# Design review: a nanobody against a Rhodospirillales DUF1488 protein

The surface this nanobody covers is a largely helical, largely hydrophobic patch, with a few polar groups, on a DUF1488 family protein from Rhodospirillales. The binding effects described here, like the structures behind them, are computed estimates that only experiments could confirm.

Target sequence: MPHQKVTAVLLRFLGEAGIYFPDRDAIRFTALSGGDALDCFVTRSALEVIGCSQSDRPAALIARFQQNRALIELAATVKYQRSPAGSVIALEAGDLQDLSQDLTRRLTPSRPGKTFDMEG

Starting nanobody: QVQLQESGGGLVQAGGSLRLSCAASGSISGVLFMTWYRQAPGKQREWVATMLASGVTYYASSVEGRFTLSRDNAKNTVYLQMNSLKPEDTAVYYCNLRRLRSQYWGQGTQVTVSS

Folding the sequences together gives this model.
């Protein structure tokens, strides 16, 4: 049985190694939405939801980010689809926790005319 | 604990088809998604396609329209149907199963597309 692609805005990610930003205590990475660059951050606290230690040094956080890119990028995409337009996507612990619930319970293809499905 | 086994790889002429399987044994409770990656010698690993636990699928642009994911929930198996194969599809294909705190990799299956 063929699976249908979800009709939602998808981000494209550059695949860079990520950069530790001390001011946010987070790893920065870049997404593109139709050619427009979006700054994405995943905080230490969000990484702890997926198994990182609070004591991990920045190099270890970058390695954890790289090992977990598929999940983190999907979380960024989900958060972007729920947010009003903006230039920054900051993933917090709750965003990773909410993603687990969203991925397991939802996602039939959108039907035209539903207000829920038309909000980005 | 989850164990993954890929199968279905092989040698095929350009324009041909193959179906890869990724079978999971052990508990699949809490699985968020399963992903196919591929890696050609000397190149970086490339994302190919992902199926969410809900059944929703995503594809890399290089394979969209040619590759199709499907699954058999009774067998805990995800399939990658690869049609219209090209020499640039030549790679070892790996499946990956993702939970929130853990992930598991298969050993890979070789796909070789000759011109």
């Amino acid at each position: 049985m063929p699976h249908q692609k979800v009709t939602a805005v998808l981000l494209r990610f550059l695949g860079e190694a990520g950069i530790y930003f001390p001011d946010r205590d987070a790893i920065r990475f870049t997404a593109l939405s139709g050619g427009d660059a979006l700054d994405c951050f995943v905080t230490r606290s969000a990484l702890e939801v997926i198994g990182c230690s609070q004591s991990d040094r920045p190099a270890a956080l970058i390695a954890r980010f790289q090992q977990n890119r598929a999940l983190i990028e999907l979380a960024a995409t989900v958060k972007y689809q729920r947010s009003p337009a903006g230039s920054v996507i900051a993933l917090e612990a709750g965003d990773l926790q909410d993603l687990s619930q969203d991925l397991t319970r939802r996602l039939t293809p959108s039907r035209p005319g539903k207000t829920f499905d038309m909000e980005g | 604990q989850v164990q993954l086994q890929e199968s279905g790889g092989g040698l095929v002429q350009a324009g041909g088809s193959l179906r890869l399987s990724c079978a999971a044994s052990g508990s699949i409770s809490g699985v968020l998604f399963m992903t196919w990656y591929r890696q050609a010698p000397g190149k970086q690993r490339e994302w190919v396609a992902t199926m969410l636990a809900s059944g929703v699928t995503y594809y890399a642009s290089s394979v969209e329209g040619r590759f199709t994911l499907s699954r058999d929930n009774a067998k805990n198996t995800v399939y990658l149907q690869m049609n219209s194969l090209k020499p640039e599809d030549t790679a070892v294909y790996y499946c990956n199963l993702r939970r929130l705190r853990s992930q598991y990799w298969g050993q890979g299956t070789q796909v070789t597309v000759s011109s």

Numbering runs sequentially along each chain and follows no antibody scheme. In the starting model, the binder's CDR1 sets Leu32 against target Ser100 and Leu103, and Phe33 against target Ala70, Leu71 and Leu74. From CDR2, Leu52 meets target Leu103 and Ser54 meets target Arg106. In CDR3, Leu100 rests on target Val49 and Ile50, while Arg98, Arg101 and Gln103 hydrogen-bond respectively to the target's Asn68, Val49 backbone and Gln67 backbone.

Each candidate makes one replacement in the binder and is compared with the best design so far, initially the starting nanobody.

## G55Q

G55Q, in CDR2, is predicted to be severely damaging. Binder Gly55 has no stable contact with the target, yet with glutamine there the nanobody cannot be placed reliably. Lost contacts do not explain this. Glycine allows backbone angles that other residues resist, so the loop may depend on it for its shape.

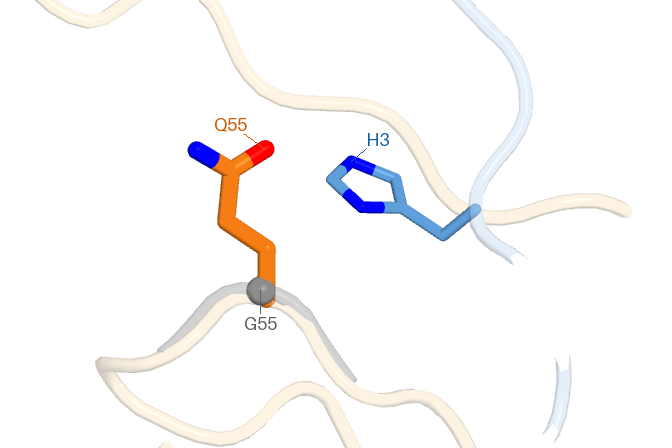
G55Q is laid onto the earlier design's pose near target His3, with the old side chain in gray, the new one in orange and target residues in blue. Each close-up shows one of several predicted models, with close polar atoms joined by dashes; the text follows the consensus of the predictions, so the two can differ.

## Y58I

Y58I is predicted to be tolerated, with essentially no change in binding. Binder Tyr58, in CDR2, only grazes target Val6, whereas isoleucine packs against it. The pose shifts, bringing binder Leu52 onto target Leu107 and costing binder Arg98 its packing against target Asn68. These gains and losses may cancel, and the tyrosine stays.

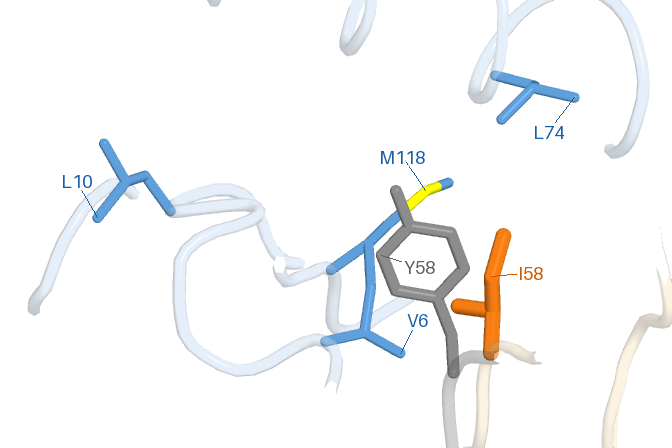
Y58I is shown with target Val6, Leu10, Leu74 and Met118.

## L32F

With L32F, computed binding goes down sharply. Binder Leu32 lies against target Ser100 and Leu103, and the phenylalanine version finds no dependable binding position. Both side chains are hydrophobic, so the likely problem is shape: a broad, rigid ring may not fit where a branched leucine does.

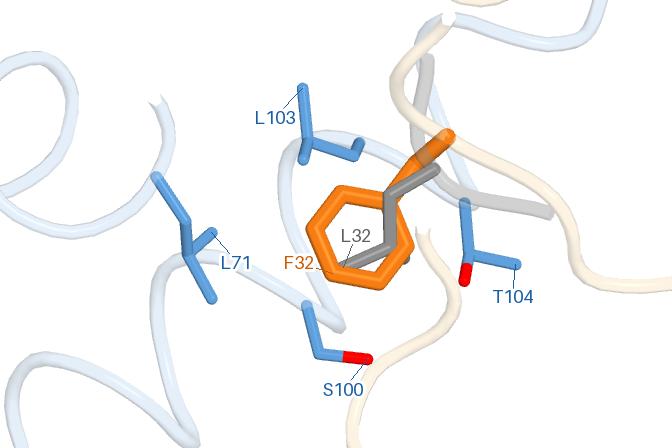
L32F is shown with target Leu71, Ser100, Leu103 and Thr104.

## R101L

The CDR3 replacement R101L is computed to be highly unfavorable. Binder Arg101 hydrogen-bonds to the backbone of target Val49 and leans on Ile50. Leucine could supply a nonpolar surface, but its side chain cannot donate a hydrogen bond. That loss may be why the model no longer settles on a complex.

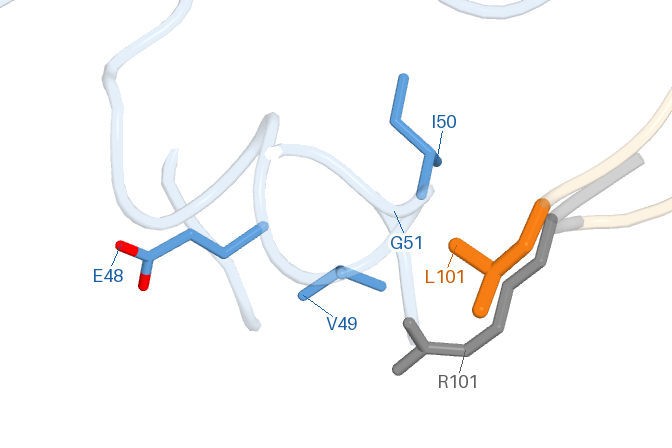
R101L is laid onto the earlier design's pose beside target Glu48, Val49, Ile50 and Gly51.

## L52R

L52R is predicted to be very harmful. Binder Leu52 makes a leucine-to-leucine contact with target Leu103, and with arginine the docking becomes uncertain. A long, charged side chain probably suits this nonpolar spot poorly, since burying a charge without a partner is costly.

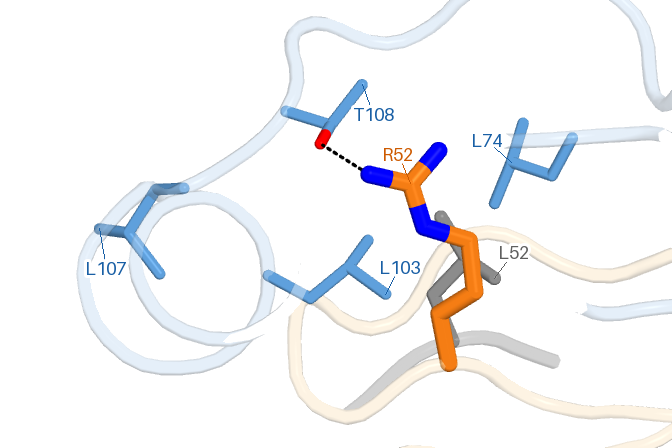
L52R is shown with target Leu74, Leu103, Leu107 and Thr108.

## L52F

The L52F candidate is inferior by the score, though less drastically than L52R. Phenylalanine keeps the contact with target Leu103 and also reaches target Leu74, in a shifted pose. Touching more of the target is therefore no guarantee of improvement. Together, these replacements suggest that binder position 52 needs a side chain that is both nonpolar and moderate in size.

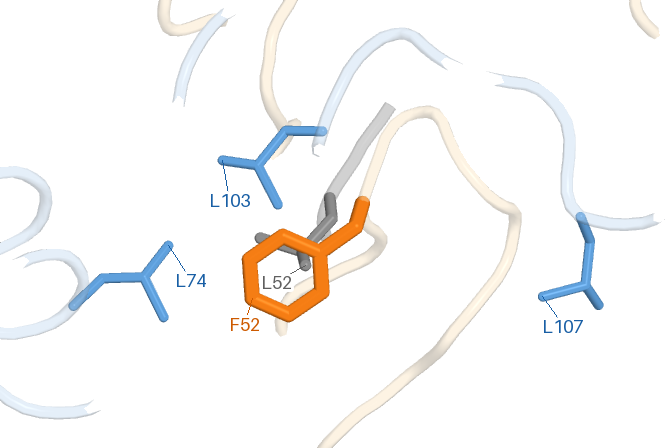
L52F is shown with target Leu74, Leu103 and Leu107.

## L100E

Computed binding falls steeply with L100E. Binder Leu100, in CDR3, covers target Val49 and Ile50, and the glutamate version has no well-defined placement. A carboxylate pressed against those hydrocarbon side chains would give up water and receive little in return, which plausibly accounts for the drop.

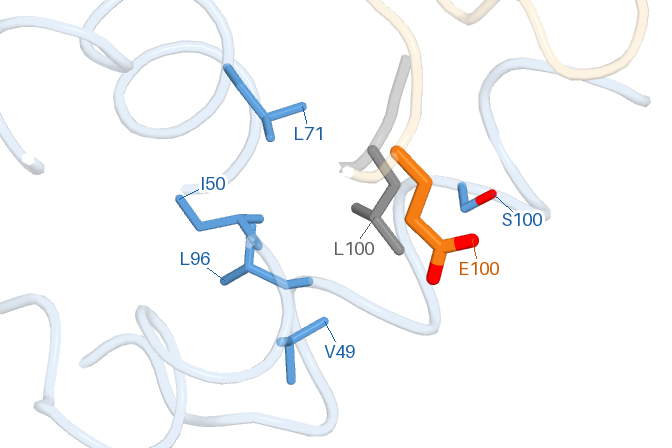
L100E is laid onto the earlier design's pose among target Val49, Ile50, Leu71, Leu96 and Ser100.

## R101Y

R101Y is predicted to be strongly damaging. In place of binder Arg101's bond to the target Val49 backbone and its packing on Ile50, the model offers no trustworthy arrangement. Tyrosine can donate a hydrogen bond, but only from the end of a rigid, uncharged ring. Taken with R101L, this suggests that the site relies on arginine's flexible reach and positively charged tip.

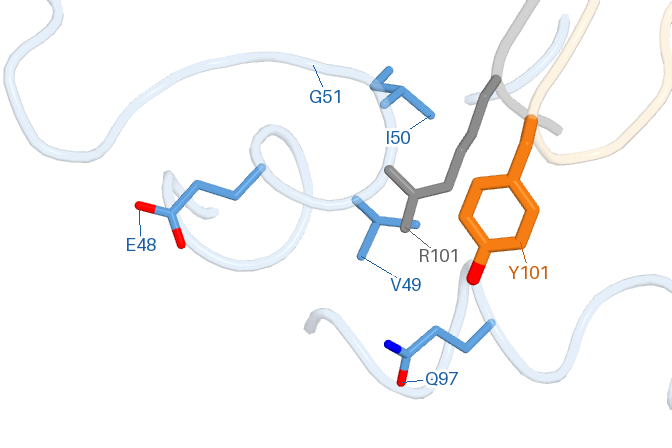
R101Y is shown with target Glu48, Val49, Ile50, Gly51 and Gln97.

## L32Q

L32Q is computed to be unfavorable by a wide margin. Binder Leu32's packing against target Ser100 and Leu103 gives way to an unresolved binding mode. Glutamine is close to leucine in size but polar, while phenylalanine is nonpolar but larger. The position thus appears sensitive to both shape and polarity.

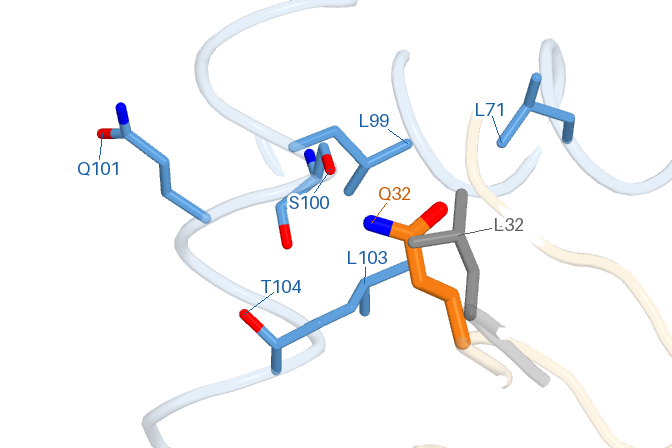
L32Q is laid onto the earlier design's pose among target Leu71, Leu99, Ser100, Gln101, Leu103 and Thr104.

## T57L

T57L, in CDR2, is predicted to be helpful. Neither threonine nor leucine holds a steady contact with the target in this comparison, but the pose shifts. Binder Ser54 gains a backbone-to-backbone hydrogen bond with target Leu103, and binder Tyr58 comes to rest on target Leu74. The benefit therefore seems indirect, arising from how the loop sits. This candidate becomes the best design so far.

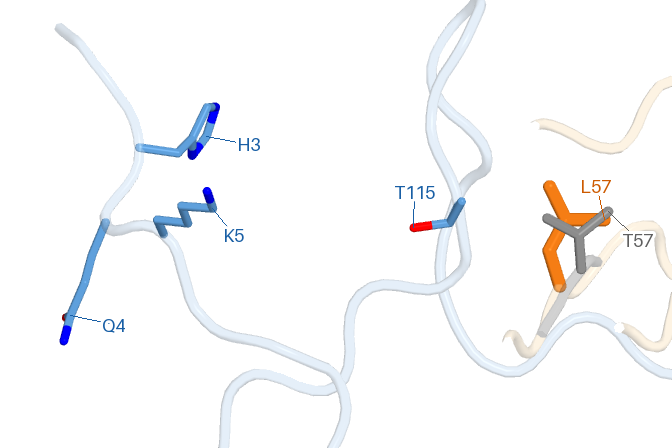
T57L is shown with target His3, Gln4, Lys5 and Thr115.

## R99K

Adding R99K to the T57L design makes computed binding go up. Binder position 99 lies in CDR3, but neither arginine nor lysine engages the target consistently, and the positive charge is conserved. The contacts offer no explanation for the gain. T57L/R99K is carried forward as the best design so far.

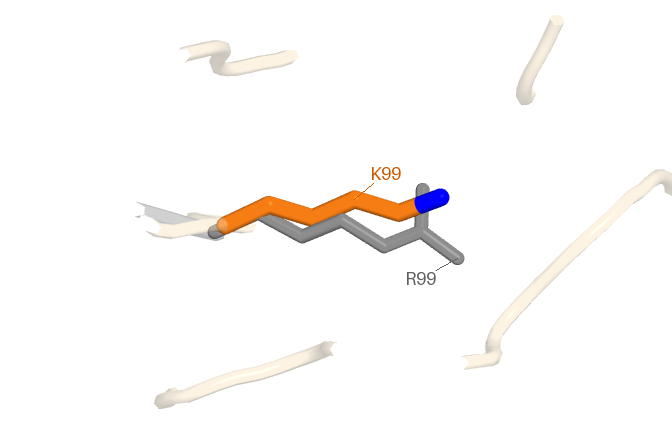
R99K is shown with no target residue close enough to be drawn.

## L57F

On the T57L/R99K design, L57F is computed to be unfavorable. In that design's model, binder Leu57 does lie against target Lys5. Phenylalanine loses this contact and the pose moves, with binder Arg101 picking up packing on target Val49. Since leucine outperforms both threonine and phenylalanine, its particular size and shape may help seat CDR2. Leu57 is kept.

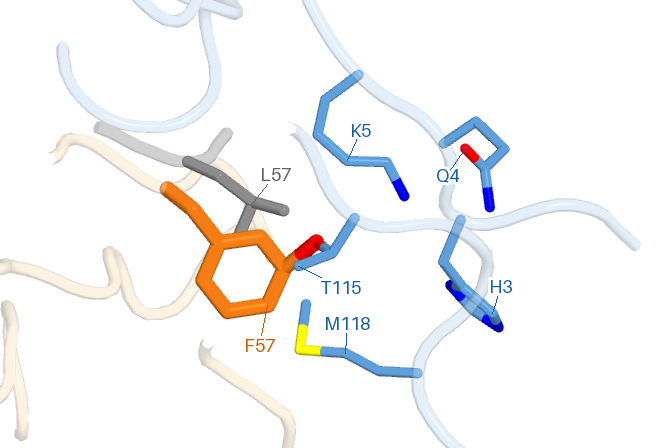
L57F is shown with target His3, Gln4, Lys5, Thr115 and Met118.

## S54D

The CDR2 replacement S54D is predicted to be advantageous. At this stage binder Ser54 touches target Thr104 and Arg106. Aspartate instead lies against target Leu103 and Phe116, and the pose shifts so that binder Ala53 also meets target Leu103. An acid near Arg106 might suggest a salt bridge, but none is seen in this model, so closer seating around target Leu103 is the better-supported reading. The best design so far is now T57L/R99K/S54D.

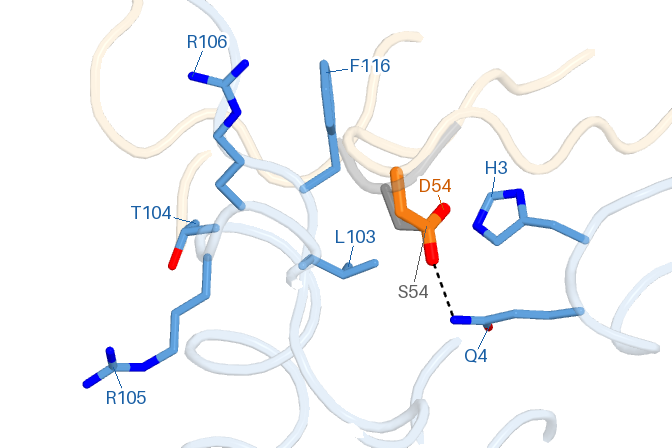
S54D is shown with target His3, Gln4, Leu103, Thr104, Arg105, Arg106 and Phe116.

## R98P

The R98P candidate is far inferior by the score. Binder Arg98 hydrogen-bonds to target Asn68 and lies along target Leu71, whereas the proline version cannot be docked with any certainty. Proline removes both the reach and the hydrogen-bond donors, and it also constrains the CDR3 backbone. Any of these could be responsible.

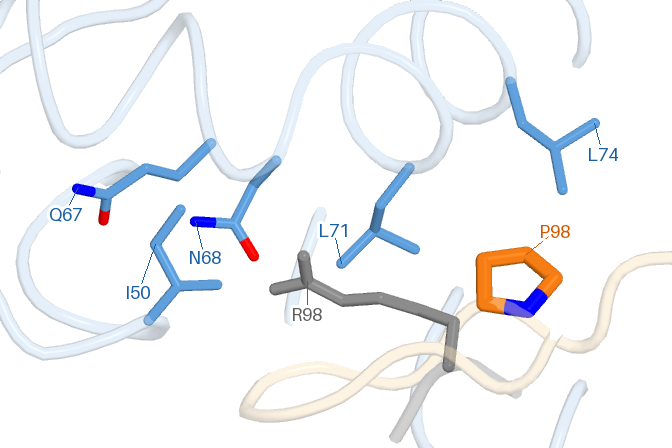
R98P is shown with target Ile50, Gln67, Asn68, Leu71 and Leu74.

## R101Y in the T57L/R99K/S54D design

In this background, R101Y sends computed binding a long way down. Binder Arg101 here hydrogen-bonds to the backbone of target Glu48 and Val49 and rests on Ile50 and Gly51. Tyrosine merely packs against Val49, in a shifted pose. Binder Asp54 gains packing and a salt bridge with target Arg106, but these do not compensate. As with the earlier replacements at position 101, the loss of arginine's backbone bonding is the likely cause.

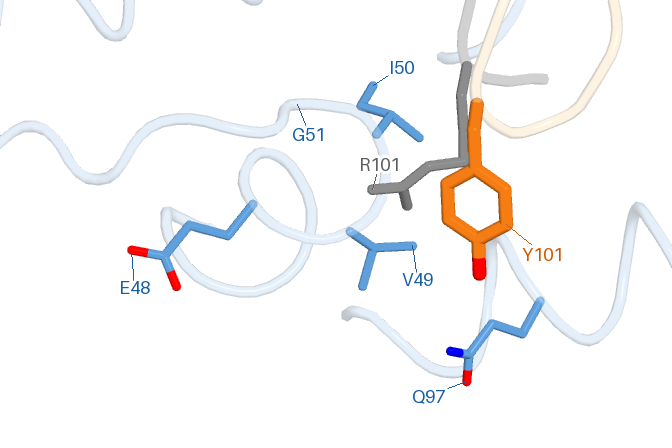
R101Y is shown with target Glu48, Val49, Ile50, Gly51 and Gln97.

## F33V

F33V, in CDR1, is predicted to be extremely harmful. Binder Phe33 spreads its ring over target Ala70, Leu71 and Leu74. With valine the nanobody adopts a different pose, in which this residue only brushes target Leu14 and Ala37. Valine is hydrophobic too, but it is probably too short to cover the helical patch and hold the binder there.

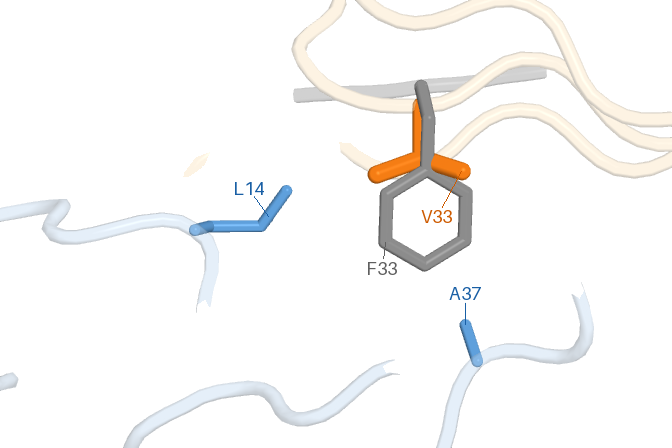
F33V is shown with the old binder laid onto the new pose, near target Leu14 and Ala37.

## The T57L/R99K/S54D design

The best design overall carries T57L/R99K/S54D. Its predicted binding is far better than that of the starting nanobody, and its interface is modelled with confidence.

Final nanobody: QVQLQESGGGLVQAGGSLRLSCAASGSISGVLFMTWYRQAPGKQREWVATMLADGVLYYASSVEGRFTLSRDNAKNTVYLQMNSLKPEDTAVYYCNLRKLRSQYWGQGTQVTVSS

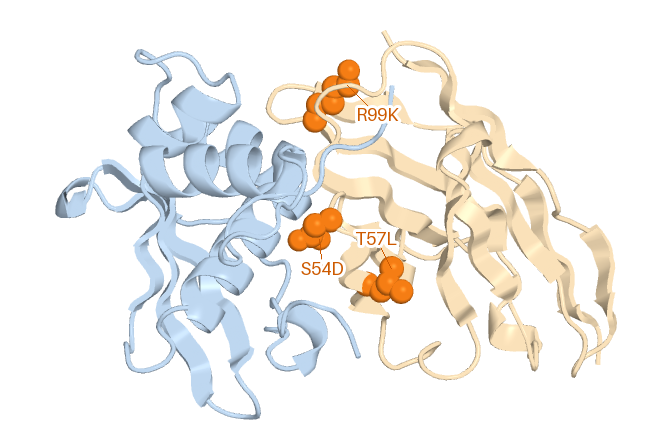
The whole final complex is shown with the target in pale blue, the binder in pale orange and the side chains changed by T57L/R99K/S54D as orange spheres.

## What this target wants from a binder

The predictions favor a closely fitted hydrophobic center. Binder position 33 calls for a large ring over target Ala70, Leu71 and Leu74. Leucine is preferred at binder position 32, against target Leu71, Ser100 and Leu103, and at position 52, against target Leu74 and Leu103. Binder position 100 likewise suits a nonpolar side chain, which in the final model touches target Val49 and Ser100.

Around that center, the models favor arginine at binder position 101, bonding to the backbone of target Glu48 and Val49, and at position 98, bonding to target Asn68, although only proline was tried there. Binder Gln103 retains its bond to the target Gln67 backbone but was never varied.

In CDR2, the computed preferences are Asp54, Gly55 and Leu57, probably in part for how they seat the loop. Binder Tyr58 ends up against target Thr7, Leu10 and Leu74, and isoleucine was tolerated there only in the starting design. Binder Lys99 is favored for reasons the contacts do not reveal.

The predictions argue against polar or charged side chains at binder positions 32, 52 and 100, against phenylalanine at 32, 52 and 57, and against shrinking Phe33 or giving up Gly55 or either interface arginine. They also caution against judging by added contacts alone, since neither broader packing nor a new salt bridge reliably raises computed binding.